Nanobody design against a DUF4296 domain-containing protein

The target was a DUF4296 domain-containing protein from Cytophagia, or possibly one domain of it. Its binding site was mostly helical and mixed charged side chains with hydrophobic patches.

Target sequence: MSLFILACSNEKKPERLLSEAEMTRVIIEIYINEERINRMNLRRDSAEKIFSLAKPIIFEKIGVSDTLFRESLTYYAANPVALEKIYAVVVDSLNLMEQRLTVKPEEVQ

Starting nanobody (VHH): QVQLVESGGGLVQSGDSLRLSCTASGRNFRDYLIGWYRQAPGKRRELVADITSNGKAVYADSVKGRFTISRDNTKDTVYLQMNSLKPEDTAVYYCNALDLRSGDTYWGKGTQVTVSS

Predicted starting complex, target first:
Amino acid sequence: MSLFILACSNEKKPERLLSEAEMTRVIIEIYINEERINRMNLRRDSAEKIFSLAKPIIFEKIGVSDTLFRESLTYYAANPVALEKIYAVVVDSLNLMEQRLTVKPEEVQ
Amino acid sequence: QVQLVESGGGLVQSGDSLRLSCTASGRNFRDYLIGWYRQAPGKRRELVADITSNGKAVYADSVKGRFTISRDNTKDTVYLQMNSLKPEDTAVYYCNALDLRSGDTYWGKGTQVTVSS
């Protein structure tokens, strides 16, 4: 029986970490911008290119680095209690946003 | 467009409580993720807490267990109950609204909180 396989993954906290609140705000803003790009109804290749160009702009707007965001996400993915708190707010915000968007399914410019 | 007006700041002693209010004017209050930021002299502005229209909330680690954000959609108001205040909590506190449809953000003018030792 191996008593120790990946036990230390939750103890590897980075020097700097987005708080649960900061993480939540960043995730929501990314999804809002991704939804805007998706509504352009572009081919996958074109959408992927626009996403790659938009990501630095999104991170600059939010005031965080791509590296800090990815490191924080990795930490929270390994920390289910904190992740659950983050997702409670993210999911609630996305559900509200989806309700508002679906109220007008026929109004496509 | 939403306008945000903060109130409730002041000078208190360590261990005291304060309650900040942020009242929004404008349409679609329920479409906003509302939060509090703070900025101490010489430091970056930091997010303290966010709350959805359904009352789901997240906090900065430095305030968990001491601060509580709450929301009254009938009064278009968000509150920050700040308990067990410390000198480190001294800052200008700003209300912030994120429009979940547009991604636009709106800021109040801020309210000063000063905690003496």

All structures and outcomes here were computed, and none was confirmed by experiment. Residues are numbered sequentially along each chain, not by an antibody scheme. Every mutation was in the binder, and each step was built on and compared with the best design so far.

Step 1. N96E/T105Y changed CDR3, where N96 hydrogen-bonded to target R25 and T105 grazed it. The pair was predicted to bind more tightly and was kept. E96 formed salt bridges with target R25 and K61, and Y105 lay against K61. Together these probably outweighed placing E96 near the target's acidic E29.

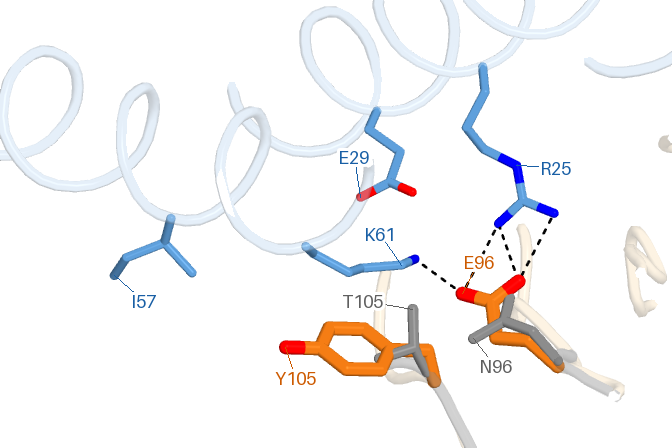
N96E/T105Y by target R25, E29, I57 and K61, with old side chains in gray overlaid on the new pose, new ones in orange and target residues in blue. These views use one predicted model apiece and draw its polar contacts as dashes; the text follows the consensus of the predictions, so the two can differ.

Step 2. D50Y/L98D replaced a CDR2 salt bridge to target R25 and a CDR3 leucine resting on target R25 and E29. The predicted loss was large, and the variant could not be placed reliably. Losing the bridge or putting an acid beside E29 could each have been responsible.

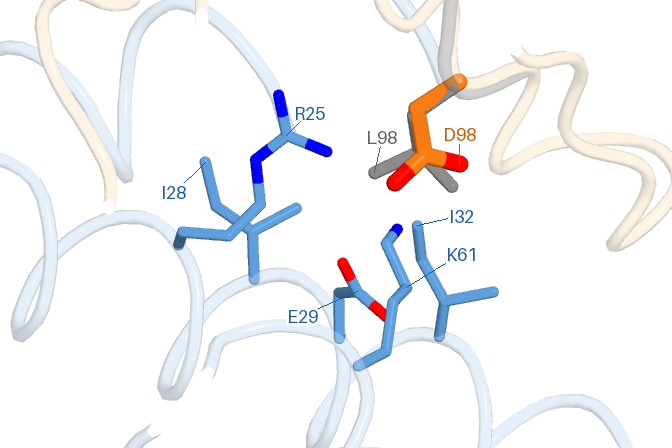
L98D overlaid on the earlier pose, with target R25, I28, E29 and I32.

Step 3. K56Y exchanged a CDR2 lysine that lay against target D92 and formed a salt bridge with it. The mutation was expected to reduce affinity sharply. Tyrosine still touched D92, but its ring apparently could not substitute for a flexible, positive side chain.

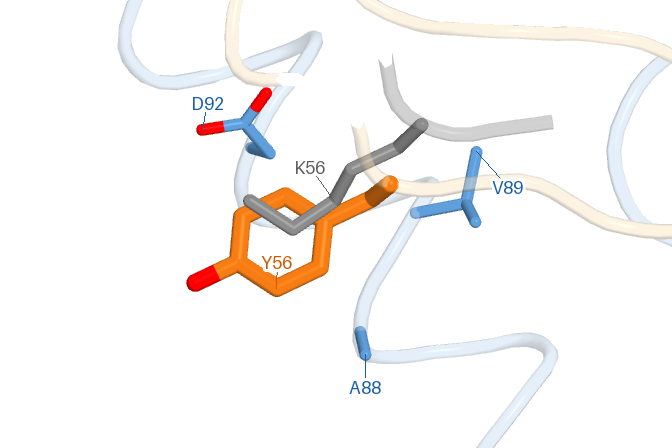
K56Y with target A88, V89 and D92.

Step 4. Y59D altered a CDR2 residue that only brushed target S19, E20 and A21. It underperformed in silico. D59 stayed marginally in touch with S19 and A21; repulsion from E20 was possible, but the contacts gave no clear explanation.

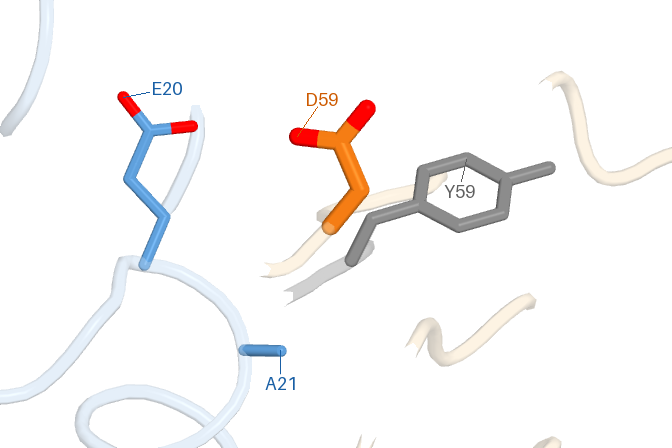
Y59D with target E20 and A21.

Step 5. S53N/Y59H changed the same tyrosine along with S53, a CDR2 residue at the edge of target L96. The variant was predicted to bind more weakly. N53 settled against L96, H59 grazed only target A21, and binder V58 lost contact with target E20. Neither mutation could be singled out.

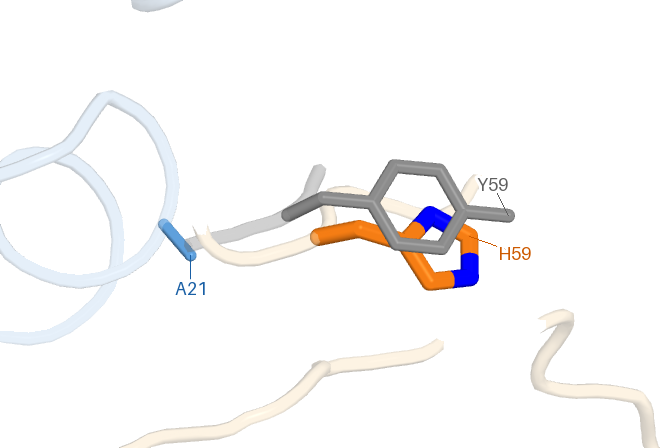
Y59H with target A21.

Step 6. Y105H replaced the CDR3 ring lying against target K61. It was predicted to be harmful. H105 hydrogen-bonded to target E29 and K61, but binder E96 lost its bridge to K61 and binder L33 its packing with target R25. The added hydrogen bonds probably did not repay those losses.

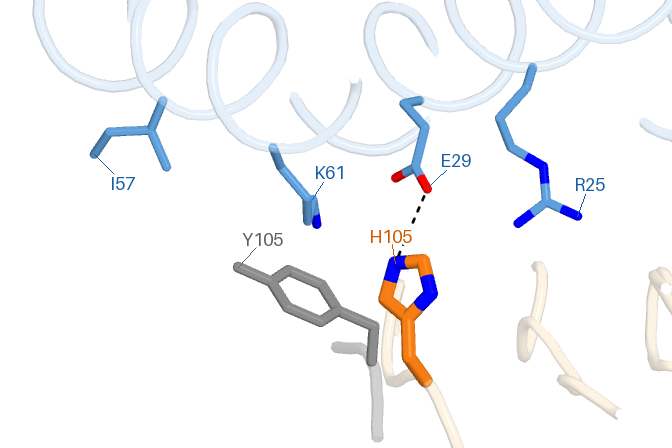
Y105H with target R25, E29, I57 and K61.

Step 7. V58H/R101M changed a CDR2 valine nestled among target E20, A21, T24 and V89, and a CDR3 arginine touching target R100. It underperformed badly in silico, with no dependable binding geometry. Histidine may have been too large or polar for the valine's niche, though R101M could also have contributed.

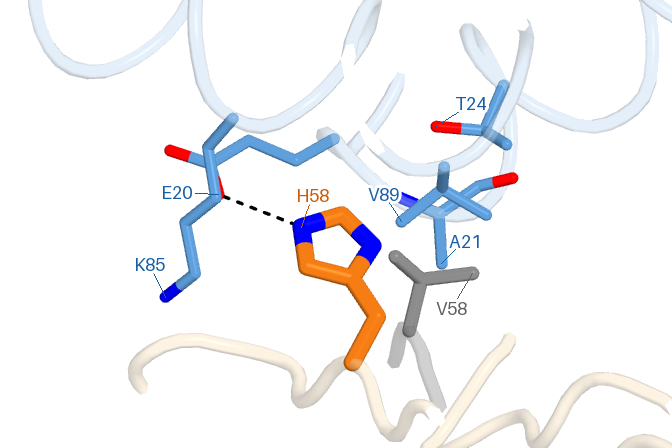
V58H with target E20, A21, T24 and V89.

Step 8. L98F enlarged the CDR3 leucine that contacted target R25 and E29. It was expected to enhance affinity and was carried forward with N96E/T105Y. F98 packed against target E29 and I32, suggesting that the ring reached hydrophobic surface farther along the helix.

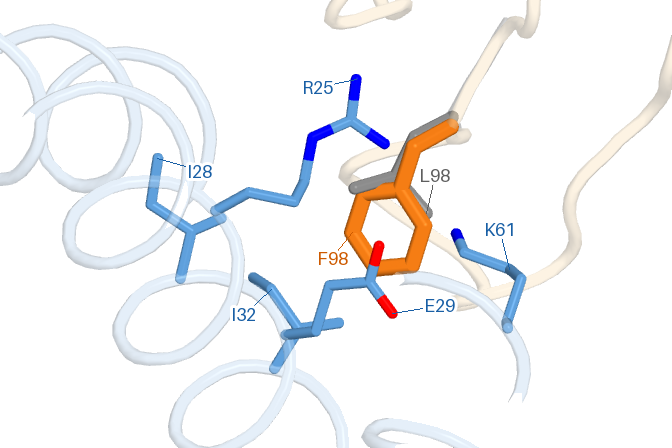
L98F with target R25, I28, E29 and I32.

Step 9. T52K replaced a CDR2 threonine hydrogen-bonded to target D92. The result was a large predicted loss. K52 made a salt bridge with D92 and touched target S93, but binder N54 lost its hydrogen bond to D92, and binder L33 and L47 lost packing with target I28 and R25, respectively. The long side chain probably disturbed the surrounding fit despite its complementary charge.

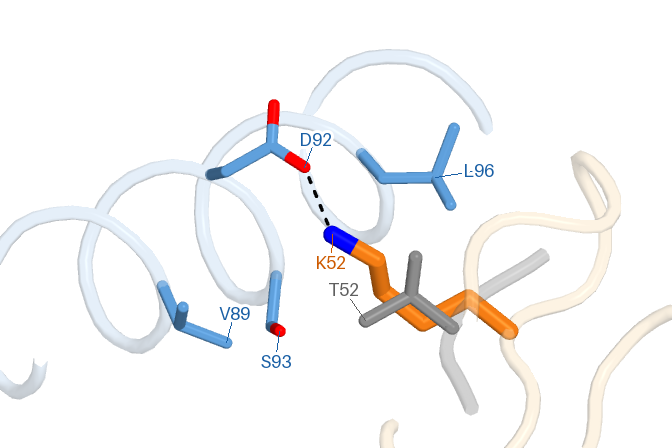
T52K with target V89, D92, S93 and L96.

Step 10. L33Y/T52V changed a CDR1 leucine resting on target R25 and I28, and the threonine bonded to target D92. The pair was predicted to be harmless but no improvement, and was not kept. Y33 added contact with target V89, while V52 gave up the hydrogen bond, so the effects may have cancelled.

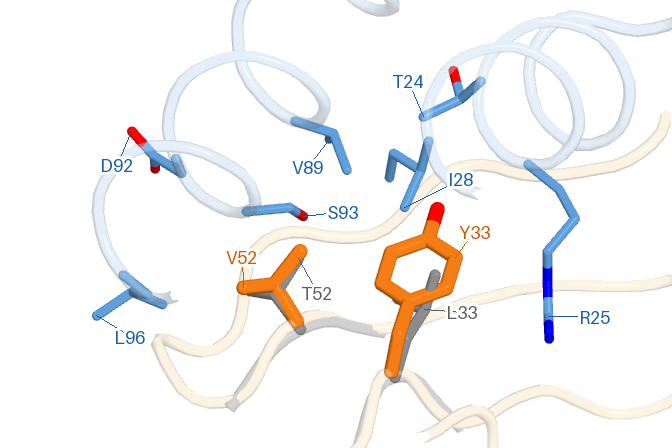
L33Y/T52V with target R25, I28, V89 and D92.

Step 11. F98L/S102R removed the ring against target E29 and I32 and replaced a CDR3 serine whose backbone hydrogen-bonded to target R36. Binding was predicted to be weaker. L98 touched the same residues, and the backbone bond survived. Reversing step 8 probably accounted for some of the loss, leaving the arginine's effect uncertain.

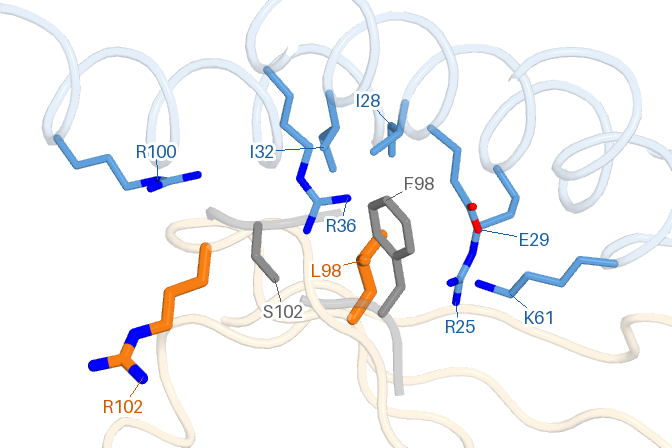
F98L/S102R with target E29, I32, R36 and R100.

Step 12. V58D/F98L combined that reversal with an acid in place of the valine touching target A21 and V89. It was predicted to be very harmful, and no reliable complex emerged. Since earlier designs had docked with L98, the likelier cause was a charge in a largely nonpolar niche.

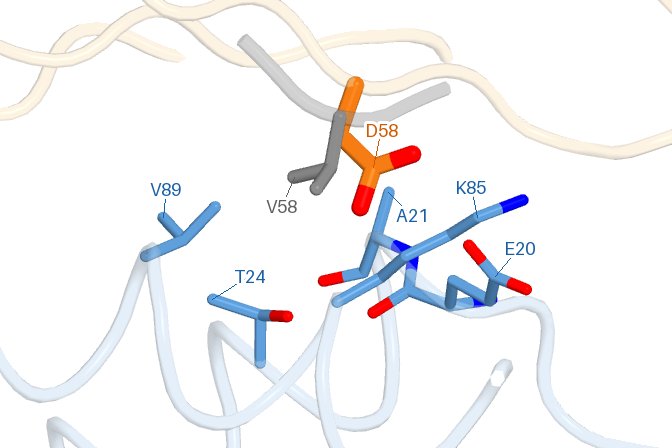
V58D with target E20, A21, T24 and V89.

Step 13. F98W enlarged the ring that met target E29 and I32. The variant was predicted to bind far more weakly. W98 also reached target R25 and I28, but binder L33 lost contact with I28, and framework residues Y37 and R45 lost their holds on target I62 and the K61 backbone. The bulkier ring seemingly displaced its neighbours.

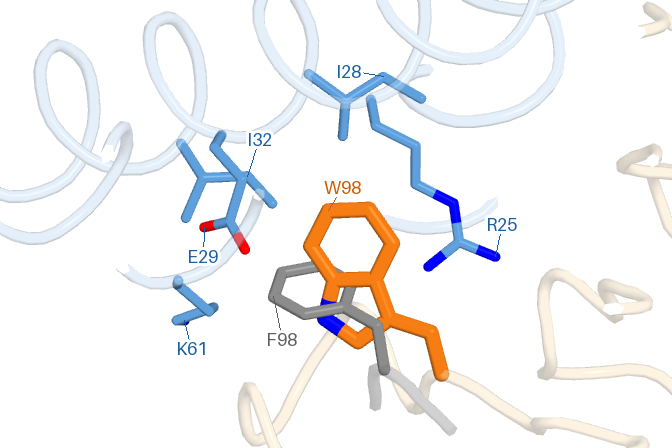
F98W with target R25, I28, E29, I32 and K61.

Step 14. Y59W/R101Y changed the tyrosine skimming target S19, E20 and A21, and the arginine close to the like-charged target R100. This gave a predicted gain, and both were kept. Y101 packed against target R39, R100 and L101 and made a backbone hydrogen bond to R39, while W59 stayed peripheral. Binder K56 lost its salt bridge to target D92 but gained contact with V89. Replacing repulsion with packing at position 101 was a plausible reason for the gain, although neither mutation was tested alone.

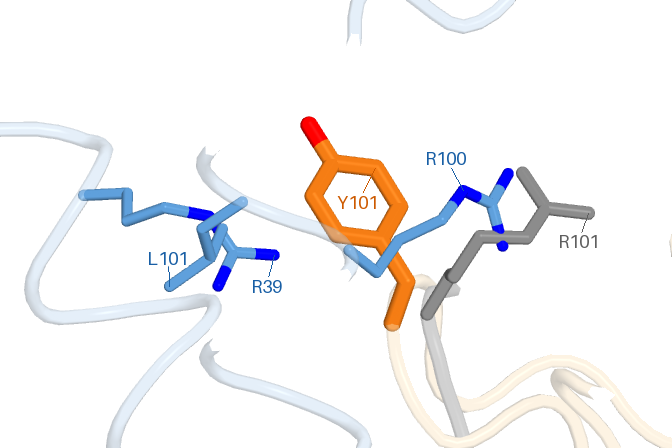
R101Y with target R39, R100 and L101.

Step 15. V58T/L100Y altered the valine among target A21, T24 and V89, and a CDR3 leucine against target I32, S93 and L96. It was expected to reduce affinity greatly, and its placement on the target was uncertain. Either added polarity at 58 or added bulk at 100 could have spoiled the packing.

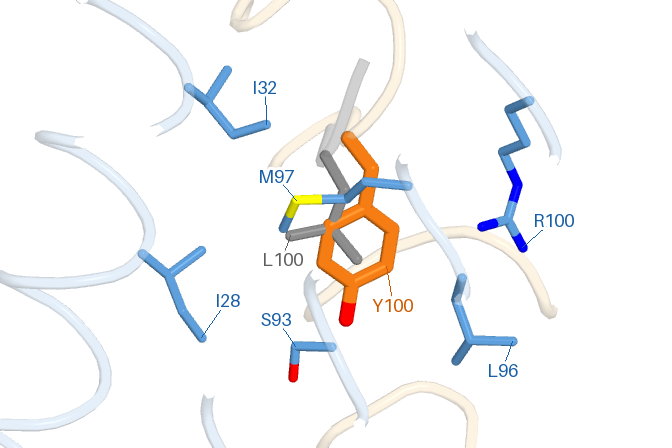
L100Y with target I28, I32, S93 and L96.

Step 16. D31N/F98W neutralized a CDR1 aspartate salt-bridged to target R100 and again enlarged the ring on target E29 and I32. It underperformed severely in silico. N31 touched R100 without the bridge, W98 traded I32 for target R25 and I28, and the contact losses of step 13 recurred. Tryptophan may have been enough to explain the result.

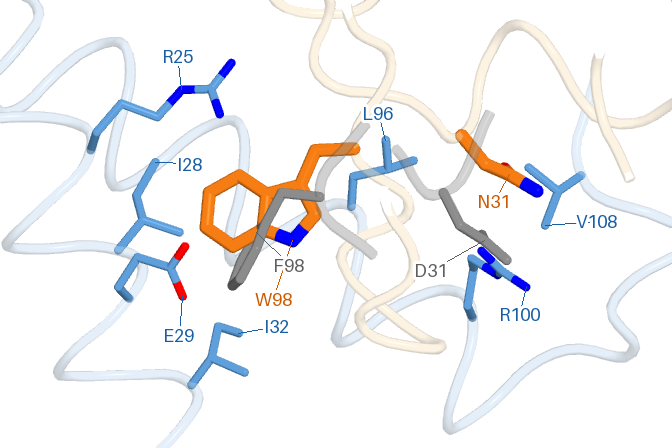
D31N/F98W with target R25, I28, E29, I32 and R100.

The best design overall came from step 14. It carried Y59W/N96E/L98F/R101Y/T105Y, had a confidently modelled interface, and was predicted to bind far more tightly than the starting nanobody.

Final sequence: QVQLVESGGGLVQSGDSLRLSCTASGRNFRDYLIGWYRQAPGKRRELVADITSNGKAVWADSVKGRFTISRDNTKDTVYLQMNSLKPEDTAVYYCEAFDLYSGDYYWGKGTQVTVSS

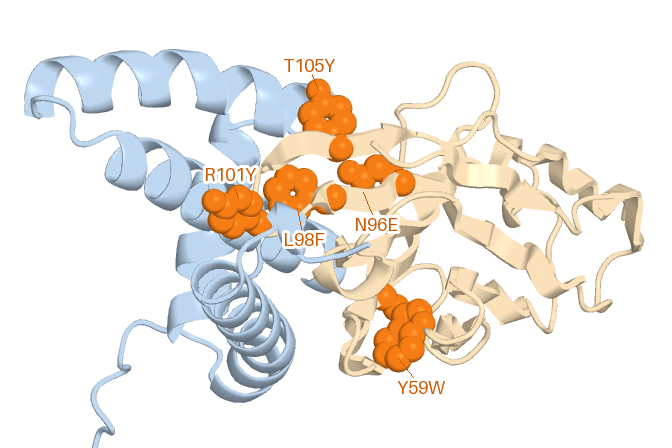
The final complex, with the target in pale blue, the binder in pale orange and side chains that differ from the start as orange spheres.

Against this target, the predictions favored acidic binder residues facing the basic ones: D50 and E96 at target R25, E96 also at K61, and D31 at R100. Target D92 was served by short polar side chains at binder 52 and 54, with lysine preferred to tyrosine at 56.

For packing, they favored aromatic rings in CDR3: phenylalanine at 98 against target E29 and I32, tyrosine at 105 against target K61, and tyrosine at 101, tested only alongside W59, against target R39, R100 and L101. Aliphatic V58 and L100 seemed worth retaining in the binder, as every variant replacing either scored far worse, though always with a second mutation.

The predictions argued against tryptophan at 98, lysine at 52, histidine at 105 and aspartate at 59. At 98, 52 and 105, new contacts came at the expense of existing ones, suggesting that a side chain has to suit its neighbours in the binder as well as the target.